# Fitting a minibinder to FlbT

A surface that mixes hydrocarbon side chains with amides, charges and exposed backbone poses a chemical problem. A binder must cover the oily patches while supplying partners for the polar groups it takes out of water. Here such a surface, largely helical, belongs to the probable flagellum biosynthesis repressor FlbT from Hyphomicrobiales, and the binder is a three-helix protein of 66 residues.

Target sequence: MKSTFKISLKANEKIYINGAVLRVDRKTAIEILNDVNFLLENHILQASDATTPLKQLYFIVQIMLMAPNETDPAMVVYKNQMPGLLAAFENEHILSELKDIDRMVHQKMYFEAMRSTRALFPLEAQILASAPSTEMPMAESEFMGANRMAMR

Starting binder: MEKEIKEIKDRLIELGKKAKDGDVEAKEEFFKVSNEFFKLLIEQMIEENPNPFAIEKHFFKFSKKQ

Computed backbone of the complex, before any changes:
């Protein structure tokens, strides 16, 4: 495969590709033939949806990726937000990933930083609900196997 | 404005530490203040750069609250 990426878009769905926003008027398949940064509509966070600390971090880095001429003001926002994040989270995985995300942002690896931040959203949601997972991986039930739906 | 930002930032760090130590009220306040701080910073950035995101109207919807 010659470094191509195939994308299926629903009618009226939008895609961001390297500074351009496209919208299709019907279900469409496109193929990106070279290495460019892109975001599907469900990967783009609206400011009104940035309602948690990590979603706010994602949104800030999203600005750095999508509007590179605004990296300096977005970096100011980022630097003001990060200390509070590091102070507020106790979870060791989140803290470790935040340090990696910070490294990625300072290396201008904004797409990778967004991906890493997005991966933390489920764990953040658990923490904000004040209920860490009490279930162990793979050993939730005494019956080993792939049938998780056997739980009562 | 710059002094407001510094004051809110310092408050968030303090609230975050209390929330990490199990203070439920600090946890709720951290979330509320963090959201307000984020909005303040984003509004300031947009105001200083009226067209920083040519595609912003399609992706960034931001409701100003008090």
């Amino acid at each position: 495969m010659k470094s191509t990426f195939k994308i299926s878009l629903k009618a009226n769905e939008k895609i961001y590709i390297n500074g351009a926003v496209l919208r299709v008027d019907r279900k469409t398949a496109i193929e990106i033939l070279n290495d460019v940064n892109f975001l599907l509509e469900n990967h783009i966070l609206q400011a009104s949806d940035a309602t948690t600390p990590l979603k706010q971090l994602y949104f800030i880095v999203q600005i750095m990726l999508m509007a590179p001429n605004e990296t300096d003001p977005a970096m100011v926002v980022y630097k003001n937000q990060m200390p509070g994040l590091l102070a507020a989270f106790e979870n060791e995985h989140i803290l470790s990933e935040l340090k990696d995300i910070d490294r990625m942002v300072h290396q201008k690896m904004y797409f990778e930083a967004m991906r890493s931040t997005r991966a933390l959203f489920p764990l953040e949601a658990q923490i904000l609900a004040s209920a860490p997972s009490t279930e162990m991986p793979m050993a939730e039930s005494e019956f080993m196997g792939a049938n998780r739906m056997a739980m009562r | 404005m710059e002094k407001e930002i510094k004051e809110i930032k310092d408050r968030l760090i303090e609230l975050g530490k209390k929330a990490k130590d199990g203070d439920v009220e600090a946890k709720e306040e951290f979330f509320k203040v963090s959201n307000e701080f984020f909005k303040l910073l984003i509004e300031q950035m947009i105001e200083e750069n009226p067209n920083p995101f040519a595609i912003e109207k399609h992706f960034f919807k931001f409701s100003k609250k008090q």

Every structure and every effect on binding below is a computed estimate, presumably sensible but never measured. Each step mutates the template, meaning the best design so far. Residues belong to the binder unless assigned to the target, a distinction that matters because both chains have an F59.

## The helices and their adjoining loops

What does G16E+F30L+F62I do, with mutations in helix 1, helix 2 and the tail? It is predicted to be damaging, so the starting design remains the template. There, G16 grazes target A87 and A88, F30 covers target G84 and A88, and F62 rests on target A47. The variant cannot be placed reliably. Glutamate might crowd the space left by glycine, or the smaller hydrophobes might leave gaps, but this step cannot separate the causes.

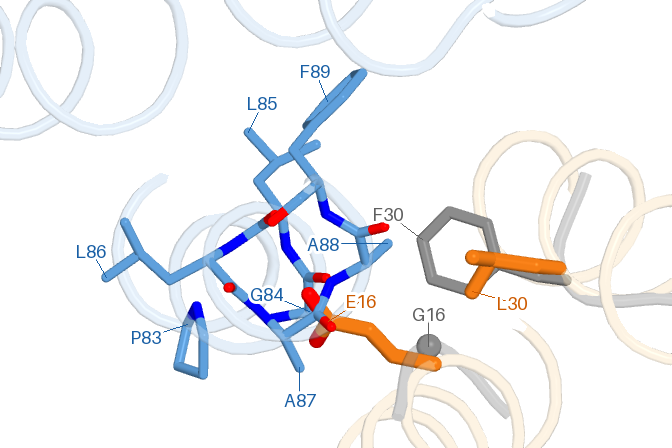
F30L and G16E near target G84, A87 and A88, overlaid on the template's pose, with old side chains gray, new ones orange and target residues blue. These views use one predicted model apiece and draw its polar contacts as dashes; the discussion ignores those that don't recur across predictions.

How does F53W+K61E+F62Q fare in helix 3 and the tail? The set is predicted to be tolerated, with no real change, and is not kept. F53 meets target I63, A67 and E70, whereas tryptophan meets only A67. The tail gives up K61's backbone hydrogen bond to target Q46 and F62's contact with target A47. These interactions seem to contribute little in this template.

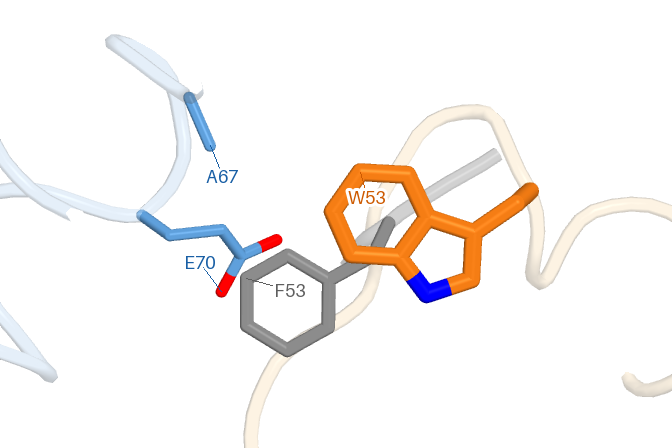
F53W beside target A67 and E70, with the old binder overlaid on the new pose.

What follows from N49S, in the loop after helix 2? This mutation is predicted to be advantageous and enters the template. Asparagine both leans on target E70 and hydrogen-bonds to it; serine keeps just the bond. M45 now reaches target V77, while F37, P52 and I55 lose touch with target Q81, E70 and V21, respectively. A shorter donor may let the end of helix 2 settle more comfortably.

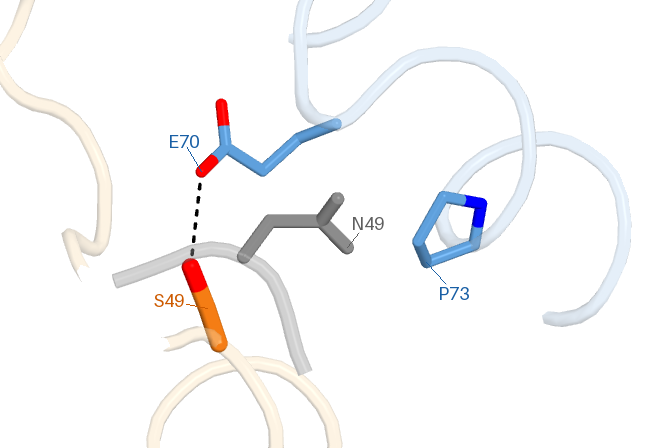
N49S with target E70 and P73.

What is the effect of D21A in helix 1? It is predicted to be tolerated and essentially neutral, so the template keeps D21. Neither side chain has a lasting contact with the target, which probably explains why removing the charge matters so little.

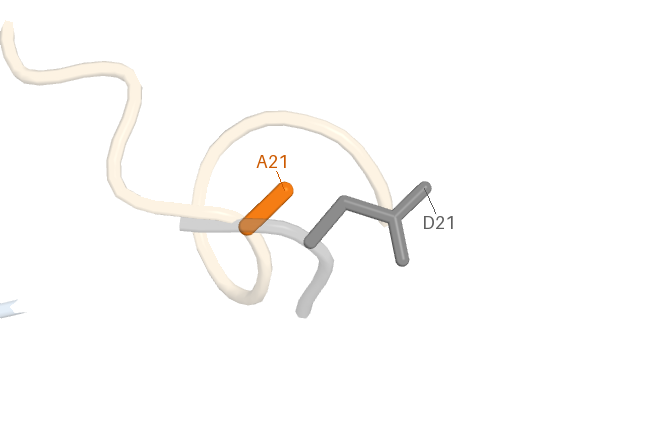
D21A, with no target residue near enough to draw.

## The first half of helix 2

How does the design respond to S34N, midway along helix 2? The swap is predicted to be advantageous and is carried forward. Serine and asparagine both hydrogen-bond to target Q56, so the contacts do not explain the gain. An amide reaches farther and has separate donor and acceptor atoms, which may suit these glutamine-lined surroundings; in later templates N34 also bonds to target Q81.

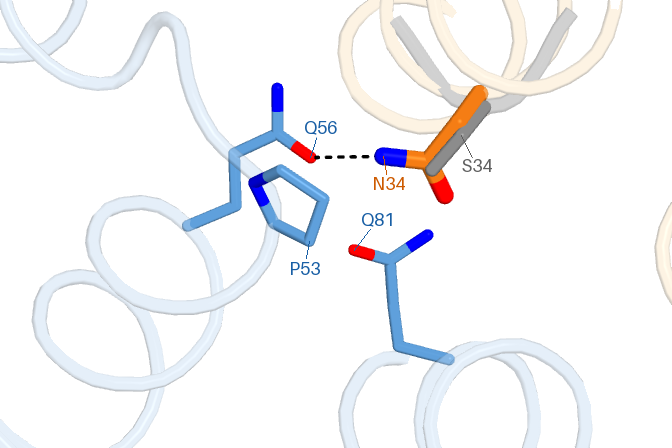
S34N among target P53, Q56 and Q81.

What about F31L+K64E, in helix 2 and the tail? Predicted to be advantageous, the pair joins the template. Leucine covers target P53 and L128 just as phenylalanine does, and position 64 stays free of the target. K27 picks up a hydrogen bond to the backbone of target I127, also seen in the starting design. Leucine may fit the nonpolar patch more neatly, although the tail's charge reversal could also contribute.

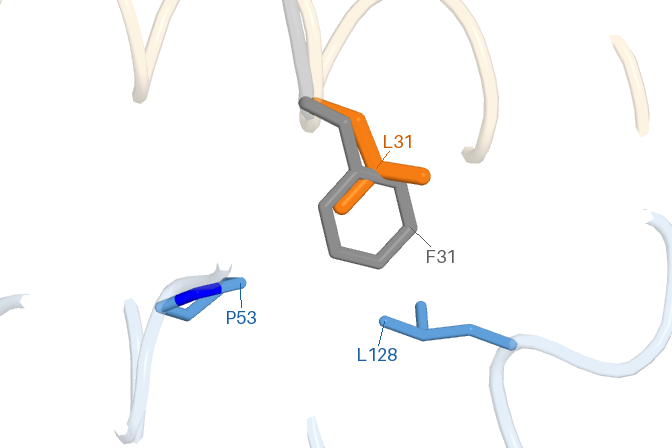
F31L with target P53 and L128.

What happens with K27R, early in helix 2? It is predicted to be tolerated, leaving the design about level, and K27 stays. Lysine bonds to the backbone of target I127; arginine adds the backbone of target L128, and the binder shifts. Its guanidinium group can span neighboring carbonyls, but an added hydrogen bond need not bring a net benefit.

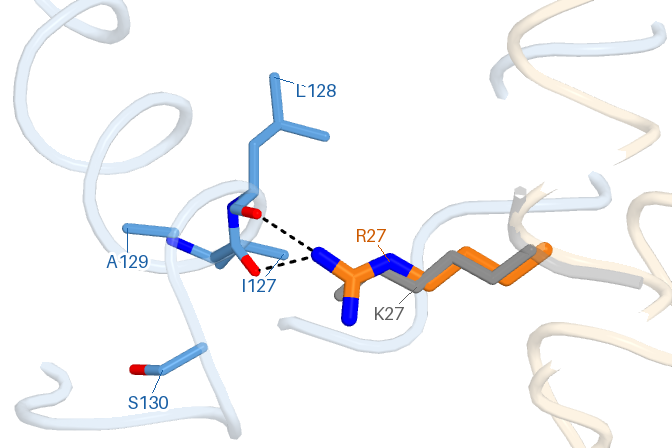
K27R near target I127, L128, A129 and S130.

## The hydrophobic face

Where does F38T+P52D+F59L, spanning helices 2 and 3, take the design? It is predicted to be severely damaging and is discarded. In the template, F38 nestles among target A50, Q56, F59, I60 and Q81. Binder F59 lies against target K14, V21, I44 and M66, while P52 only brushes target E70. No reliable placement emerges for the variant. Threonine could hardly fill the space of the F38 ring, a plausible cause that this step does not isolate.

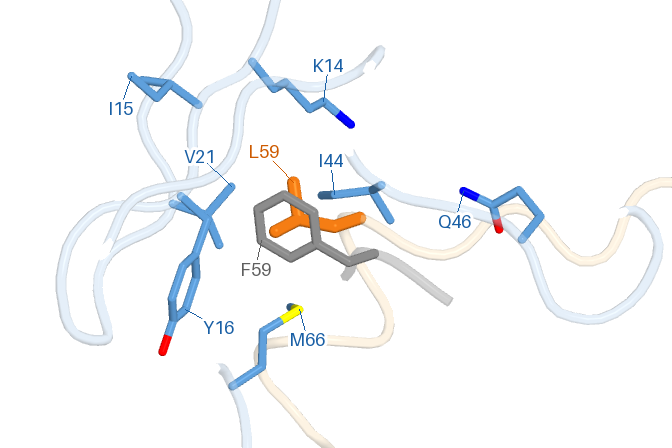
Binder F59L with target K14, V21, I44, Q46 and M66.

What comes of K9L+I42R, in helices 1 and 2? This pair is predicted to be strongly damaging, and the template stands. K9 hydrogen-bonds to target N80, whereas leucine has no side-chain donor and merely skims target N80, P83 and G84. R42 keeps isoleucine's contact with target F59 and adds target A47, but the binder moves: L41 leaves target Q81, and binder F59 leaves target I44. The lost bond and a charge in nonpolar surroundings could both be costly.

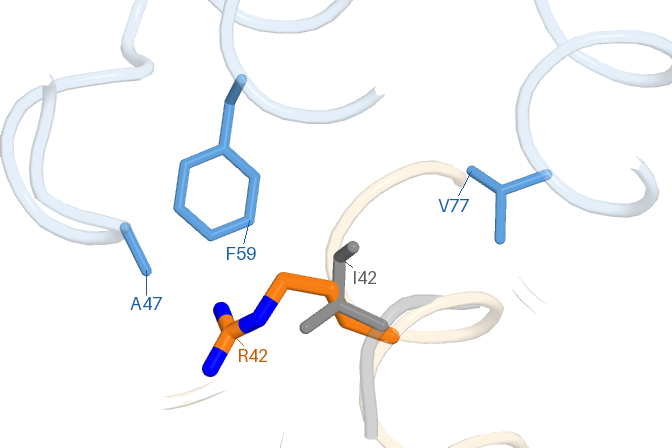
I42R with target A47, F59 and V77.

How does F30L in helix 2 behave on its own? It is predicted to be damaging, so F30 is retained. The ring spans target G84 and A88, but leucine reaches only A88. The binder shifts, losing the hydrogen bonds from K20 and K27 to the backbone of target F89 and I127, and from N34 to target Q81. New contacts with target A87 and E70 do not compensate. A broad ring appears to suit the shallow surface made by glycine and alanine, which may partly explain the first step.

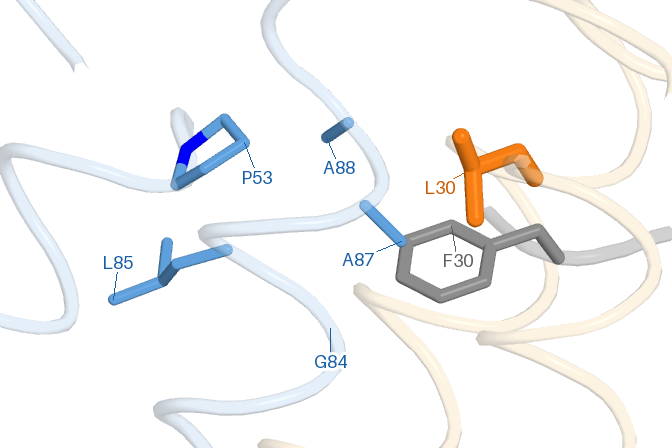
F30L with target P53, G84, L85, A87 and A88.

What does I13M+L41F bring to helices 1 and 2? The combination is predicted to be severely damaging and is dropped. I13 sits on target P83 and A87, and L41 fits against target V77, N80 and Q81. The variant has no dependable bound arrangement. A rigid ring may overfill the space at 41, though flexible methionine at 13 may share the blame.

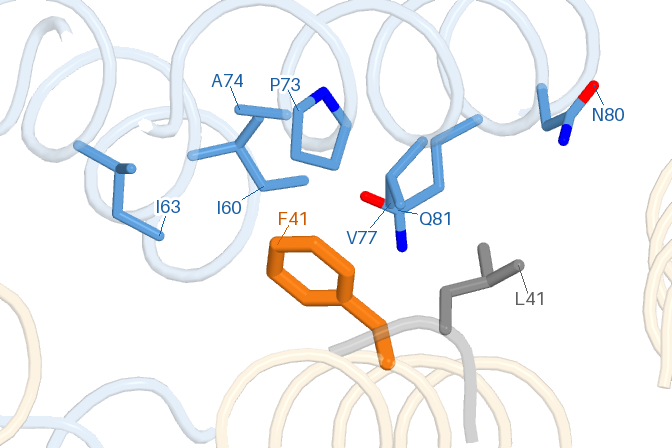
L41F among target I60, I63, V77, N80 and Q81.

How does I13F+F59I, in helices 1 and 3, compare? It is predicted to be damaging and is not adopted. F13 keeps isoleucine's contact with target A87 but loses target P83. Binder residue 59 trades target K14, V21, I44 and M66 for target F59 and I63, while F62 moves onto target K14, V21 and E41. This rearrangement suggests that shape matters even when hydrophobic character is preserved, but either mutation could drive it.

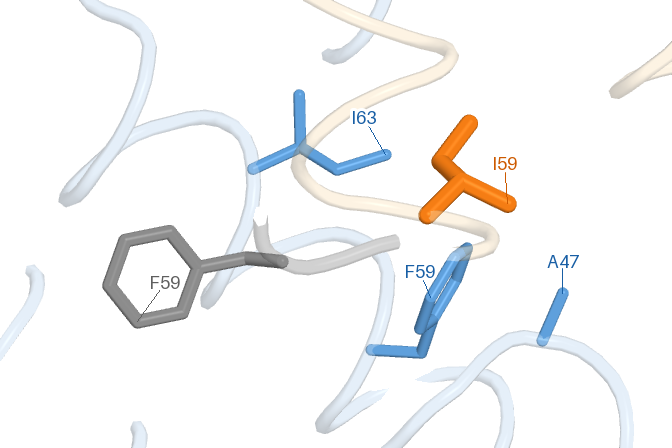
Binder F59I near target A47, F59 and I63, with the old binder overlaid on the new pose.

What results from L31K+K65R, in helix 2 and the tail? These mutations are predicted to be damaging, leaving the template as it is. Leucine covers target P53 and L128, whereas lysine scarcely reaches L128, and N34 loses its bond to target Q81. Position 65 makes no persistent contact before or after. The likelier cause is therefore a charge at 31, facing a patch that accepts both phenylalanine and leucine.

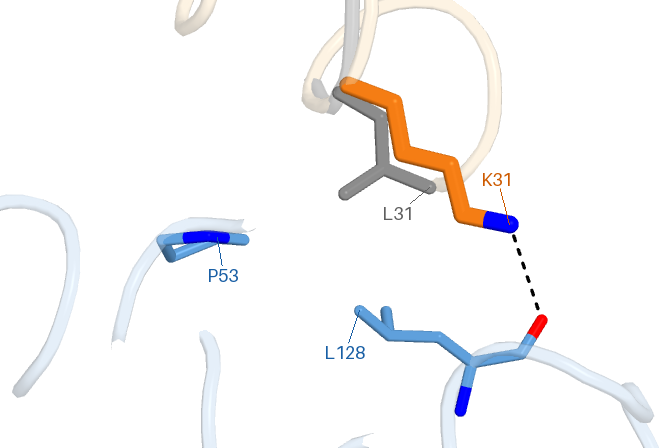
L31K with target P53 and L128.

## The flanks of the interface

What is the outcome of K20R+I55L+H58I, in helices 1 and 3? Together they are predicted to be advantageous, and this variant becomes the template. R20 lies along target F89 and E90, giving up lysine's hydrogen bonds to the backbone of target L86, A87 and F89. Residue 55 moves from target M66 to target E70. Residue 58 leaves target K14 to rest on target V21 and bond through its backbone to target Q46.

The binder repositions, and L41 parts from target N80. Isoleucine against valine is a natural nonpolar match, so a better seat for helix 3 may outweigh the lost bonds. No single mutation can claim the gain.

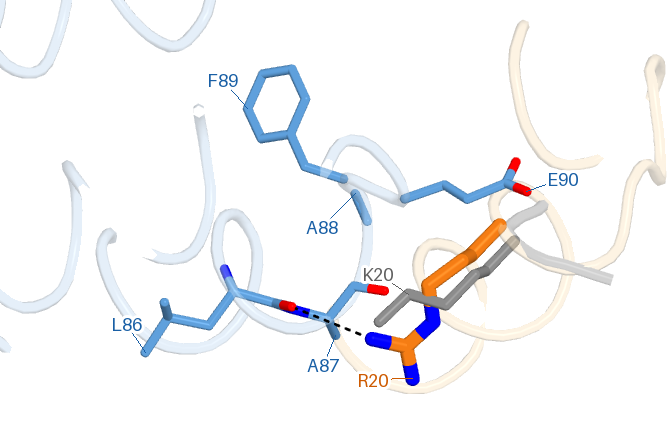
K20R beside target L86, A87, A88, F89 and E90.

What does N51D do in the loop before helix 3? It is predicted to be tolerated, with no clear difference, and is not kept. Both side chains only graze target E70, while L41 regains target N80. The new carboxylate is presumably too exposed to water for repulsion from the glutamate to count for much.

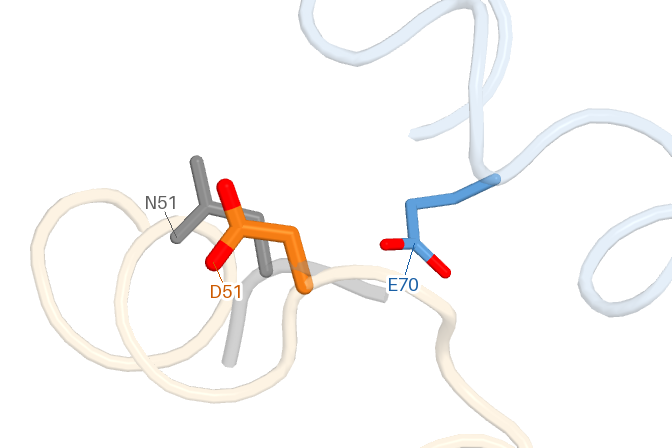
N51D with target E70.

How does I5V+K17E in helix 1 turn out? Predicted to be tolerated but without benefit, it leaves the template unchanged. Before and after, position 5 just brushes target N80 and position 17 target A87. Such marginal contacts seem insensitive to this small trim and charge reversal.

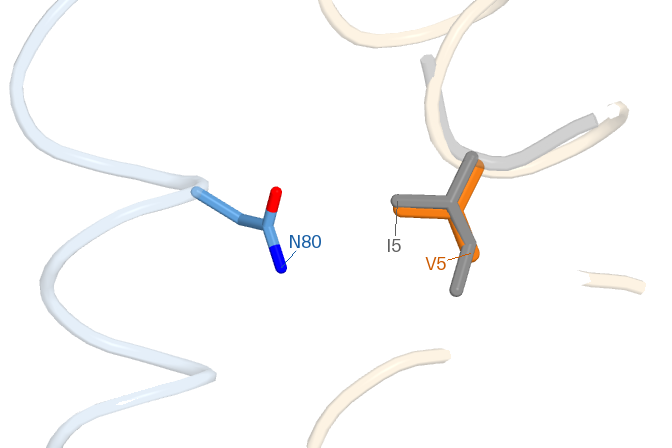
I5V with target N80.

What follows from F37N+N51R+L55R, running from helix 2 through the loop into helix 3? The trio is predicted to be damaging and is set aside. R55 adds a salt bridge to leucine's contact with target E70, while R51 loses asparagine's faint touch there. F37 presses on target N80, but N37 only skims target Q81. N34 and F38 both lose target Q81, although I5 closes on target N80. Loosening the middle of helix 2 may cost more than an exposed ion pair returns.

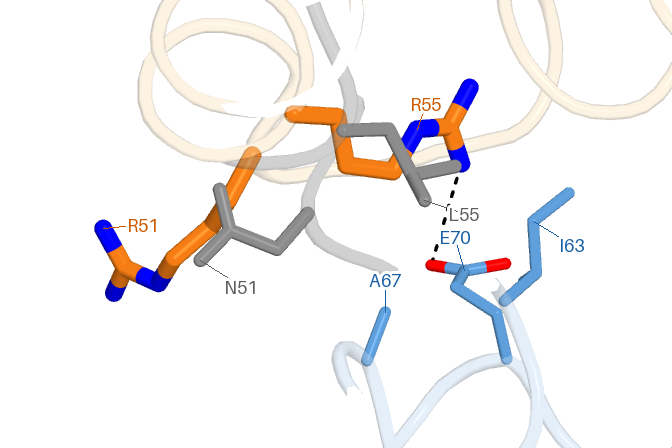
L55R and N51R near target I63, A67 and E70.

What about K27R+E48D, at opposite ends of helix 2? The pair is predicted to be tolerated, roughly matching the template, and is not carried forward. R27 keeps the bond to the backbone of target I127 and also lies against target I127 and L128; neither acid at 48 engages the target. L41, N51 and L55 gain contacts with target N80, E70 and I63, respectively. As with K27R alone, extra contacts bring no evident advantage.

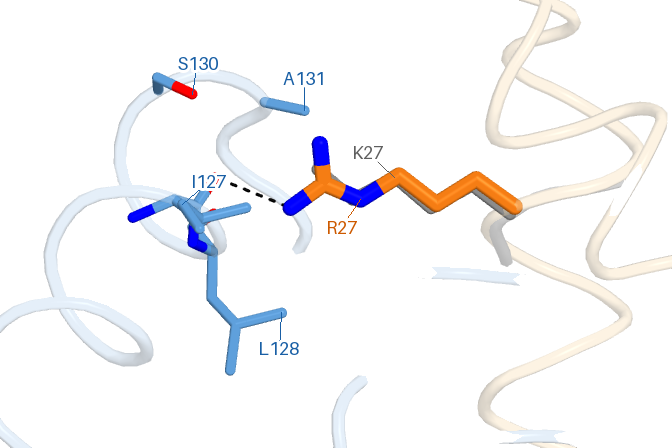
K27R with target I127, L128, S130 and A131.

## The whole interface

The best design carries K20R+F31L+S34N+N49S+I55L+H58I+K64E. It is predicted to be far better than the start, and its interface is modelled with confidence.

Its sequence: MEKEIKEIKDRLIELGKKARDGDVEAKEEFLKVNNEFFKLLIEQMIEESPNPFALEKIFFKFSEKQ

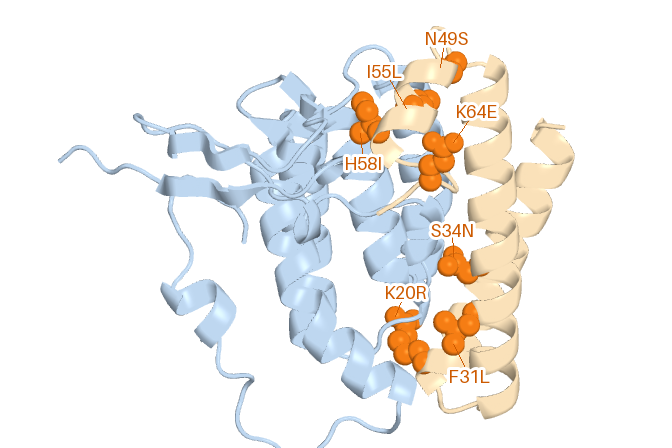
The final complex, with the target pale blue, the binder pale orange and side chains that differ from the start as orange spheres.

The predictions favor a closely fitted hydrophobic stripe along helix 2. It places F30 over target G84 and A88, L31 on target P53 and L128, and F38 among target A50, Q56, F59, I60 and Q81, with F37, L41, I42 and M45 completing the face. The preference for phenylalanine over leucine at 30 is tested directly; the rest is inferred from contacts and combined mutations. I13 and the helix 3 residues L55, I58 and F59 extend the nonpolar surface to either side.

Around this stripe, the predictions favor neutral hydrogen-bonding groups of suitable length: asparagine at 34 for target Q56 and Q81, and serine at 49 for target E70. K9 supplies a donor to target N80, and either lysine or arginine at 27 serves the backbone of target I127. Arginine at 20 is supported only together with L55 and I58.

Peripheral positions 5, 17, 21 and 48 appear permissive, as does aspartate at 51. The predictions argue against shrinking the aromatics at 30, 37, 38 and 59, reshaping I13 or enlarging L41, removing the donor at 9, and placing charge at 31 or 42, though most of these warnings come from steps with several mutations. They favor preserving the fit of the central face over adding contacts at its rim.